Side-chain replacements in a minibinder against a cyclic nucleotide-binding domain-containing protein

The target was a cyclic nucleotide-binding domain-containing protein from Actinomycetota.

Target sequence, possibly a single domain of the protein: MTKFVDEVANIPLFSACSKKDLQRLSRAADELSISAGTDLTVEGTIGREAFVLLSGRAAVLKAGVKVATLGPGDHFGELSLLDGGLRTATVTATTDLTVLVLSKPAFNGVLDEIPTLAHKLLVSVAHRLRESEQSLNH

Starting binder sequence: PPPPFDLDSISPRQRRTFLEVAREEPELAPIFARLRAEAARRVGGDEERDDEALRLFLDLLREHSV

Computed backbone of the complex, before any changes:
């Protein structure tokens, strides 16, 4: 419990969560080890989980092209859970990973119970949008 | 092209939270204001404009998310 809270408290997504909120999160999420080479999401498929990367690296592919690298503290898979849509990218482990995994019911539950998490999630995704606009000249 | 974000897939509480965040965060508010102006060209009522702007906003975030 305390080790989980200490481990995730420094992740930006959870930085505004109280200790009680993080304890609630610890009961809702599973921590899993993932071998290098494993696809965590596959573009064009229905997603059932959201992920937060705790250790290791993963590649993001869209249409077979690597477009980004994910590292510790990054999250993915969450927006397709919100609207029930298809995965927008393939995320593949490039090293062995440790991840937090939330099922769709667990994810919706923590969003409803922990409003600060919903706030940080939207801000985090929007930072990715602003960085993309600055890097890409659409 | 992917379908529009389905607001009925998220709870009324989640919609309120997302609207509040989009309007109040300094980094998000300019983006949301642009999208609300676009929504005003599409729908007439204030509540419908907020919902349409939120949908446009979540579409945009989904396009740039993983």
């Amino acid at each position: 419990m305390t080790k989980f809270v200490d481990e995730v408290a420094n992740i930006p997504l959870f930085s505004a969560c109280s200790k009680k909120d993080l304890q609630r999160l610890s009961r809702a999420a599973d921590e899993l080890s993932i071998s290098a080479g494993t696809d965590l999401t596959v573009e064009g498929t229905i997603g059932r989980e959201a992920f937060v990367l705790l250790s290791g690296r993963a590649a993001v592919l869209k249409a077979g092209v690597k477009v980004a690298t994910l590292g510790p503290g990054d999250h993915f898979g969450e927006l397709s859970l919100l609207d029930g849509g298809l995965r927008t990218a393939t995320v593949t482990a490039t090293t062995d990973l440790t991840v937090l995994v939330l099922s769709k019911p667990a994810f919706n539950g923590v969003l409803d119970e922990i409003p600060t998490l919903a706030h940080k999630l939207l801000v985090s995704v929007a930072h990715r949008l602003r960085e993309s606009e600055q890097s890409l000249n659409h | 092209p992917p379908p529009p974000f389905d607001l009925d897939s998220i709870s009324p509480r989640q919609r309120r939270t997302f609207l509040e965040v989009a309007r109040e965060e300094p980094e998000l508010a300019p983006i949301f204001a642009r999208l609300r102006a676009e929504a005003a060209r599409r729908v007439g009522g204030d509540e419908e404009r907020d919902d349409e702007a939120l949908r446009l906003f979540l579409d945009l975030l989904r396009e740039h998310s993983v």

All structures and effects on binding were computed rather than measured, and these predictions may be mistaken.

(1) The first candidate introduced I10W, V21Y and L28M, and was far inferior by the score to the starting design, which remained the reference. Binder loop residue I10 had rested against target L82, while helical V21 and L28 had covered target H119, L122, V123 and A126. The candidate could not be placed reliably on the target. The large aromatic rings may have crowded the interface, but there were no dependable new contacts to confirm this.

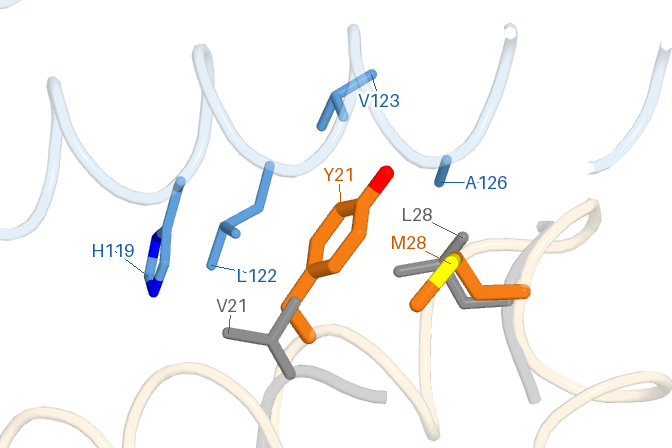
Binder replacements L28M and V21Y, with old side chains in gray, new ones in orange, and target H119, L122, V123 and A126 in blue. In every panel, a dashed line is a polar contact in that particular model; some don't hold up in repeat predictions, and the text doesn't count them.

(2) With S9A, Q14T and L28I, predicted affinity increased greatly. Binder A9 stayed against target D83 without the serine's hydrogen bond, and T14, in the first helix, exchanged a hydrogen bond to target D112 for packing against L111. In the second helix, I28 met the same target residues as leucine had (L122, V123 and A126), perhaps fitting this nonpolar patch more closely. Elsewhere, binder T17 and F18 reached target A118 and binder S65 gained a hydrogen bond to target T88, while binder R34 lost its salt bridge to target E133. No replacement could be credited alone, and all three passed into the new reference.

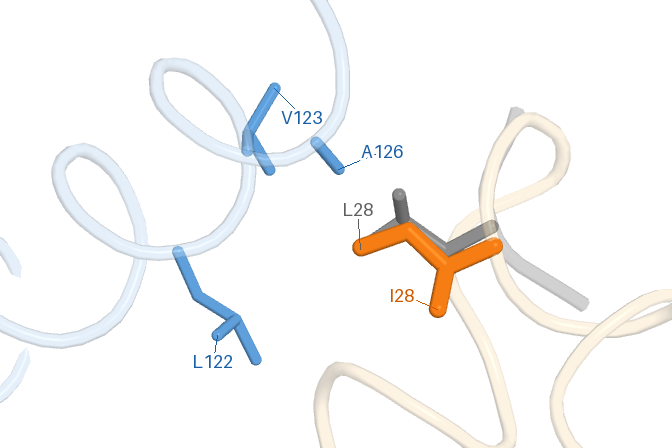
Binder replacement L28I beside target L122, V123 and A126.

(3) Combining I10V, R62N, S65D and V66I made predicted binding much weaker. Binder V10 still touched target L82, but N62, in the third helix, could not keep the arginine's salt bridge to target D83. In the binder's tail, D65 lost the hydrogen bonds to target T88 and brought a negative charge near target E78, while I66 lost the backbone pairing with target G77. Charge repulsion and a loosened tail were both plausible causes.

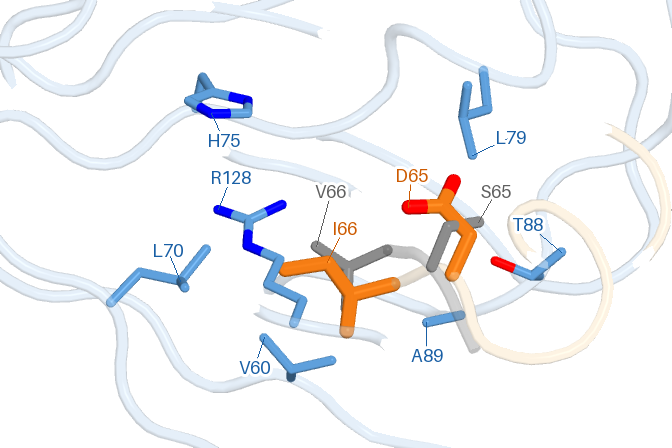
Binder replacements V66I and S65D among target V60, L79, T88, A89 and R128.

(4) The candidate bearing F5R, L61I and R62K showed a sharp deterioration of the modelled interface. Binder F5 had lain against target L82 and D83, whereas arginine found no stable partner. Binder I61 retained target V125 and L129 and added L79, and the new lysine preserved the salt bridge to target D83. However, binder D59 now approached that same acidic residue, and binder V66 lost its backbone bond to target G77. These shifts and the missing aromatic ring probably outweighed the added packing.

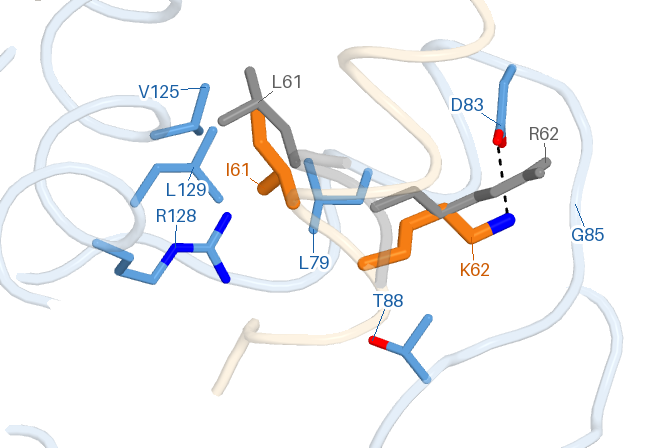
Binder replacements L61I and R62K with target L79, D83, T88, V125 and L129.

(5) Predicted affinity decreased steeply when V21Y, E27S, F57I and S65W were made together. In the reference, binder V21 and F57 both touched target L122, and the small S65 lay against target L79 while hydrogen bonding to T88. No trustworthy arrangement of the complex emerged afterwards. Tryptophan may have been too bulky for the serine's site, although tyrosine at binder position 21 was also suspect, having appeared in the first candidate.

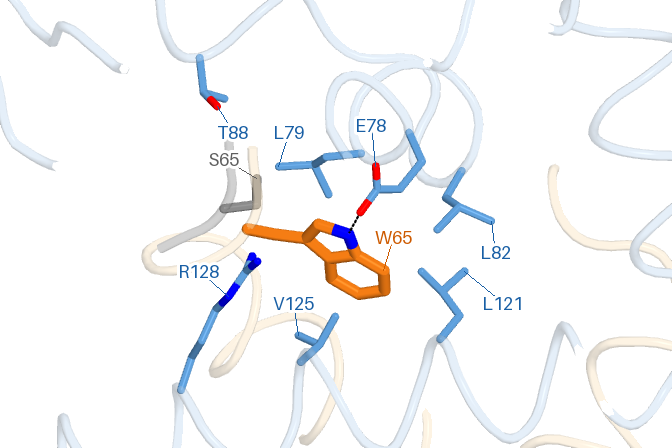
Binder replacement S65W near target E78, L79, L82, T88 and R128.

(6) R13N, V21R and H64Y gave a candidate that was markedly inferior by the score. Shortening binder R13 removed its hydrogen bond to the backbone of target D112. Binder R21 bonded to target H119 but gave up the valine's packing against L122, and binder Y64 kept target L129 while adding S132. A hydrogen bond from binder S65 to target T88 also disappeared. The new contacts apparently did not compensate for those lost.

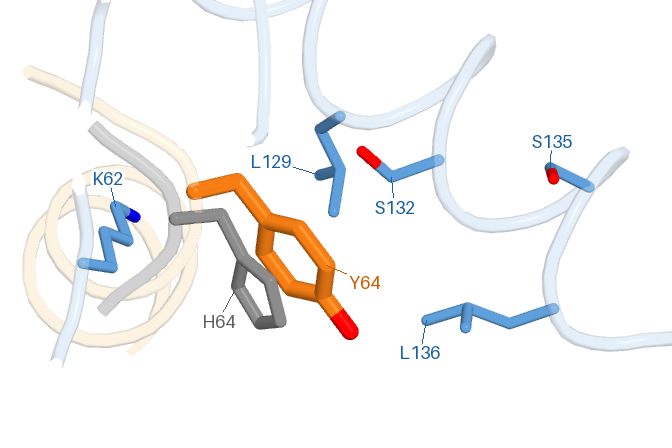
Binder replacement H64Y with target K62, L129, S132, S135 and L136.

(7) After D6P, I10L, F18L and I28E, predicted binding was far weaker. Binder F18 had spanned target L82, A118 and L122, and binder I28 had occupied the neighbouring nonpolar patch. The binder's new placement was too uncertain for contacts to be assigned. Burying a carboxylate at position 28 would be expected to cost hydration without supplying a partner, though its effect was not separated from the others.

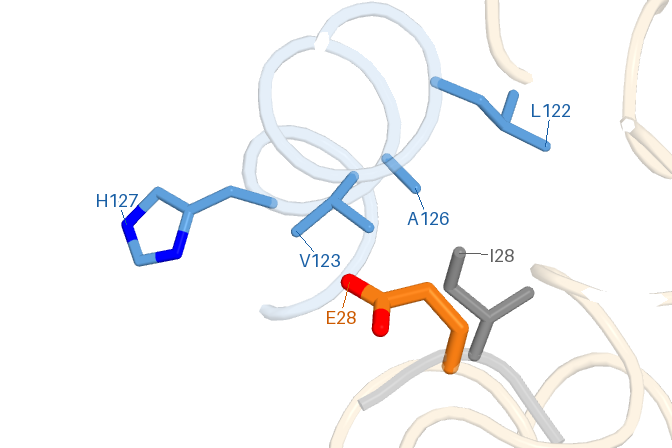
Binder replacement I28E beside target L122, V123, A126 and H127.

(8) The next candidate carried D6P, E25N and L58F, and the modelled interface deteriorated substantially. Binder loop residue E25 had hydrogen bonded to target H119 and packed against V123, whereas the shorter asparagine only grazed them. Binder P6 settled against target D83 and binder F58 against target L79 and L122, but binder F18 lost contact with target L82. The added bulk may have disturbed existing packing just as a polar anchor was removed.

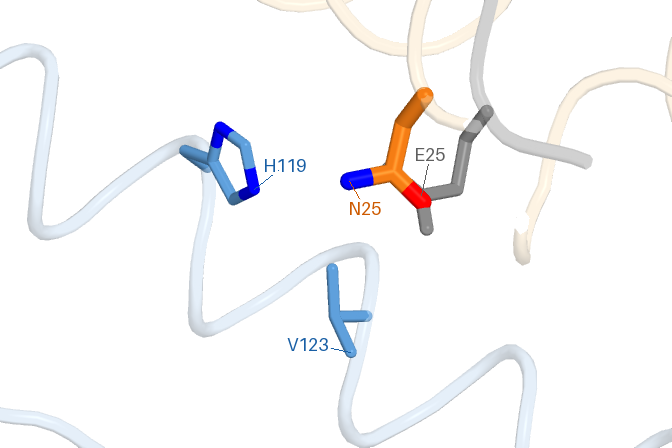
Binder replacement E25N with target H119 and V123.

(9) I10W, S11K and I28A together produced a large decrease in predicted affinity. Binder I10 had contacted target L82, and binder S11 had hydrogen bonded to target D112. The candidate had no reliable bound structure, so any explanation was tentative. Alanine may have left the target patch at L122, V123 and A126 underfilled, while tryptophan may have overfilled the site beside L82.

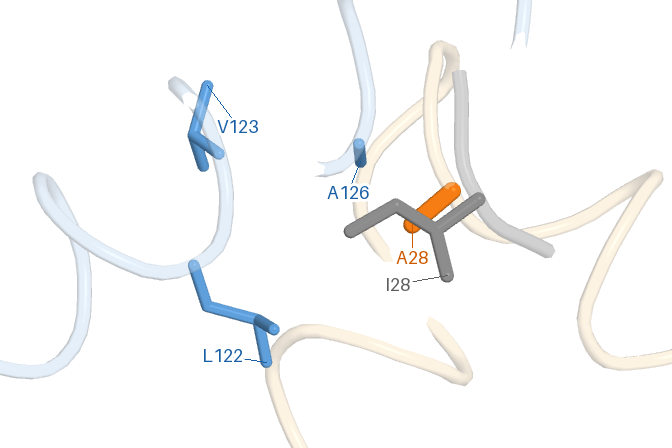
Binder replacement I28A facing target L122, V123 and A126.

(10) V21T was tested alone, and predicted binding was stronger. Threonine, similar in shape to valine, preserved the packing of the binder's first helix against target H119 and L122 and added a hydrogen bond to H119. The position appeared to suit a compact side chain that could do both, since arginine had earlier bonded to H119 without retaining L122. This candidate became the reference.

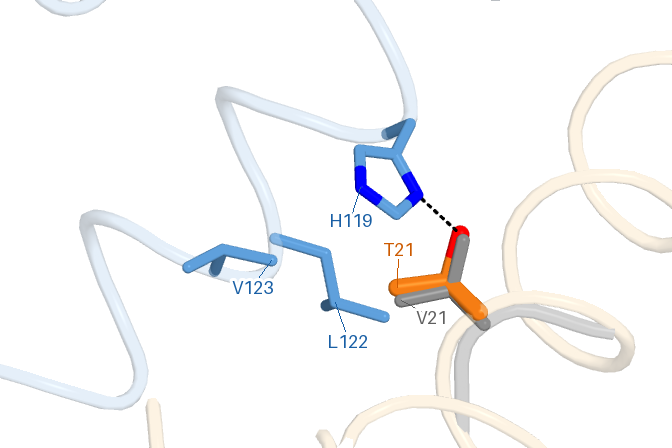
Binder replacement V21T beside target H119, L122 and V123.

(11) A candidate with A9S, T21V, G44D and S65A was inferior by the score. Binder S9 recovered its hydrogen bond to the backbone of target D83, and D44 had no lasting contact with the target. Removing the hydroxyl groups at binder positions 21 and 65 cost hydrogen bonds to target H119 and T88, respectively. Reversal of V21T probably accounted for at least part of the decline, leaving the share of S65A uncertain.

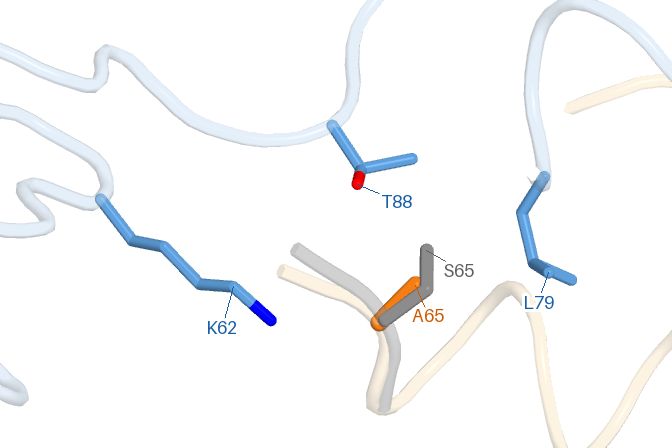
Binder replacement S65A with target K62, L79 and T88.

(12) I10E, also tested alone, made predicted binding much weaker. The glutamate abandoned the isoleucine's packing against target L82 and hydrogen bonded to target N108 instead. Binder R13 and T14 gained hydrogen bonds around target L111 and D112, but binder S11 lost its bond to D112, and the distant binder V66 lost its pairing with target G77. A nonpolar contact at position 10 thus seemed to help seat the whole binder.

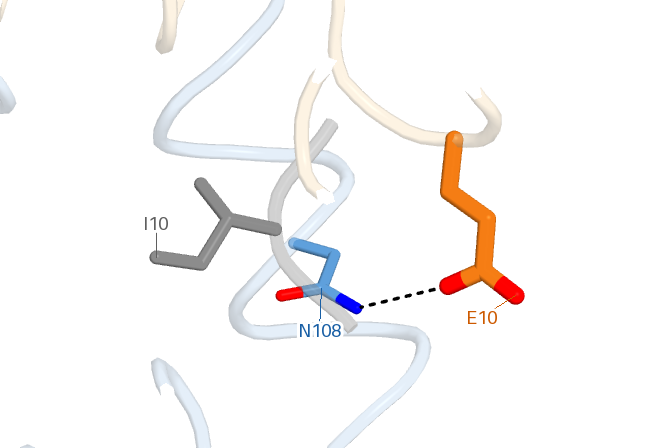
Binder replacement I10E near target N108, with the old binder superimposed on the new pose.

(13) With D6N, E48A, F57L and E63R, the modelled interface improved. Binder N6 packed against target D83, which the aspartate had only brushed, and the backbone of binder R63 hydrogen bonded to target K62, where contact had been marginal. Binder position 48 had no steady partner before or after, and L57 gave up the phenylalanine's contact with target L122. Relief of repulsion near target D83 was one possible reason, but no replacement was isolated. All four entered the reference.

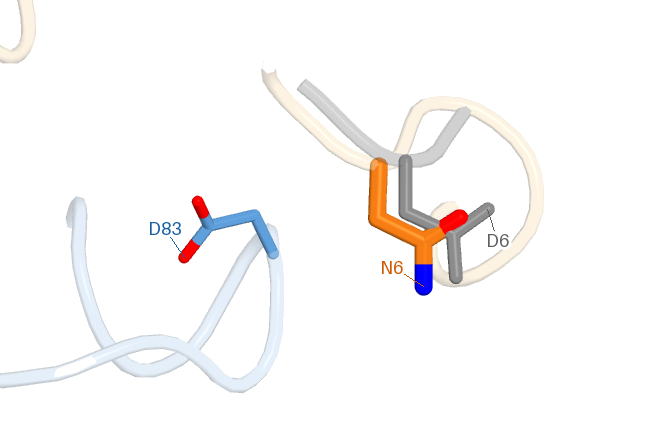
Binder replacement D6N next to target D83.

(14) P2L, P26G and E27D left predicted affinity essentially unchanged, and the reference was retained. Binder L2 gained a contact with target T88, while position 26 remained clear of the target. Binder E27 had hydrogen bonded to target H127 and, through its backbone, to R130, whereas D27 only skimmed R130. Either these loop contacts mattered little or the gain and losses offset each other.

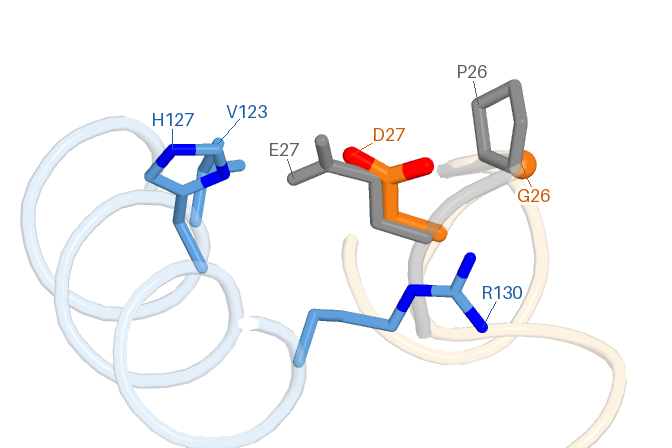
Binder replacements E27D and P26G with target V123, H127 and R130.

(15) The combination of S11H, F18I, R62N and H64D proved far inferior by the score. It altered the binder's hydrogen-bonding partner for target D112, the ring spanning target L82, A118 and L122, the arginine paired with target D83, and the histidine against target L129. No dependable binding geometry was found, possibly because several separate supports were weakened at once.

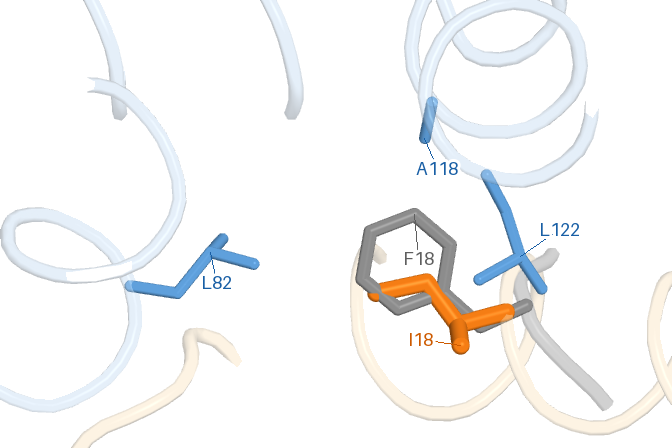
Binder replacement F18I among target L82, A118 and L122.

(16) When E27D, A37E and R42V were introduced, predicted binding stayed about the same, and the candidate was not adopted. This time binder D27 kept the hydrogen bond to target H127 and packed against H127 and R130. Positions 37 and 42, in the binder's second helix, made no persistent target contact in either form. Position 27 therefore appeared to tolerate either acidic side chain.

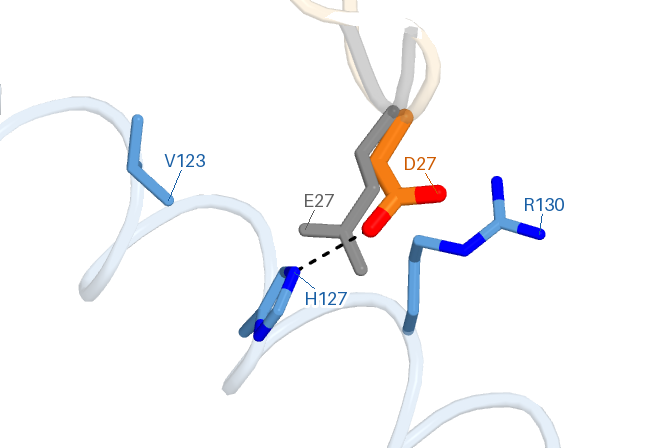
Binder replacement E27D beside target V123, H127 and R130.

The best design overall was candidate 13, which carried D6N, S9A, Q14T, V21T, L28I, E48A, F57L and E63R. It was far superior to the starting design by the score, and its interface was predicted with confidence.

Final binder sequence: PPPPFNLDAISPRTRRTFLETAREEPEIAPIFARLRAEAARRVGGDEARDDEALRLLLDLLRRHSV

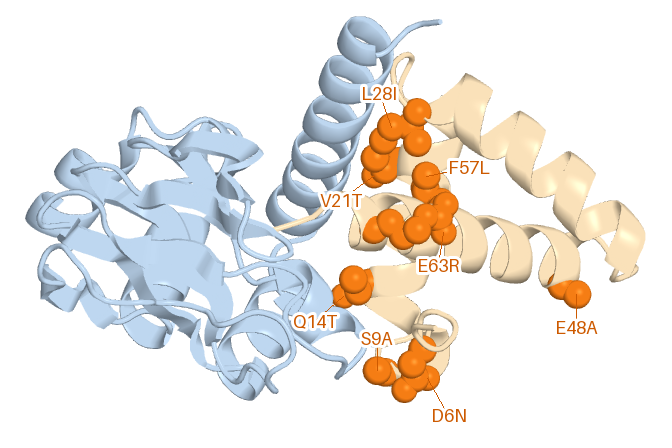
The final complex, with the target in pale blue, the binder in pale orange and side chains that differ from the start as orange spheres.

The predictions favored a binder that covered the target's nonpolar surface with closely fitting side chains. Binder F5, I10 and F18 gathered around target L82, binder I28 covered target L122, V123 and A126, and binder L60, L61 and H64 met target L129. The clearest evidence came from single replacements, which supported isoleucine over glutamate at position 10, and a threonine at position 21 that both packed and bonded to target H119.

Preferences at the polar edges were less certain because they rested on combined replacements. The favored design placed neutral N6 and positive R62 by target D83, hydroxyl-bearing S11 and T14 by target D112, and E25 within reach of target H119. Its tail used the small S65 to bond with target T88 and the backbone of V66 to pair with target G77. The predictions argued against acidic residues at binder positions 10, 28 and 65, bulky residues at 10, 21 and 65, alanine at 28, and loss of the rings at 5 and 18 or the positive charge at 62. A new hydrogen bond was most clearly favored when the surrounding packing was preserved.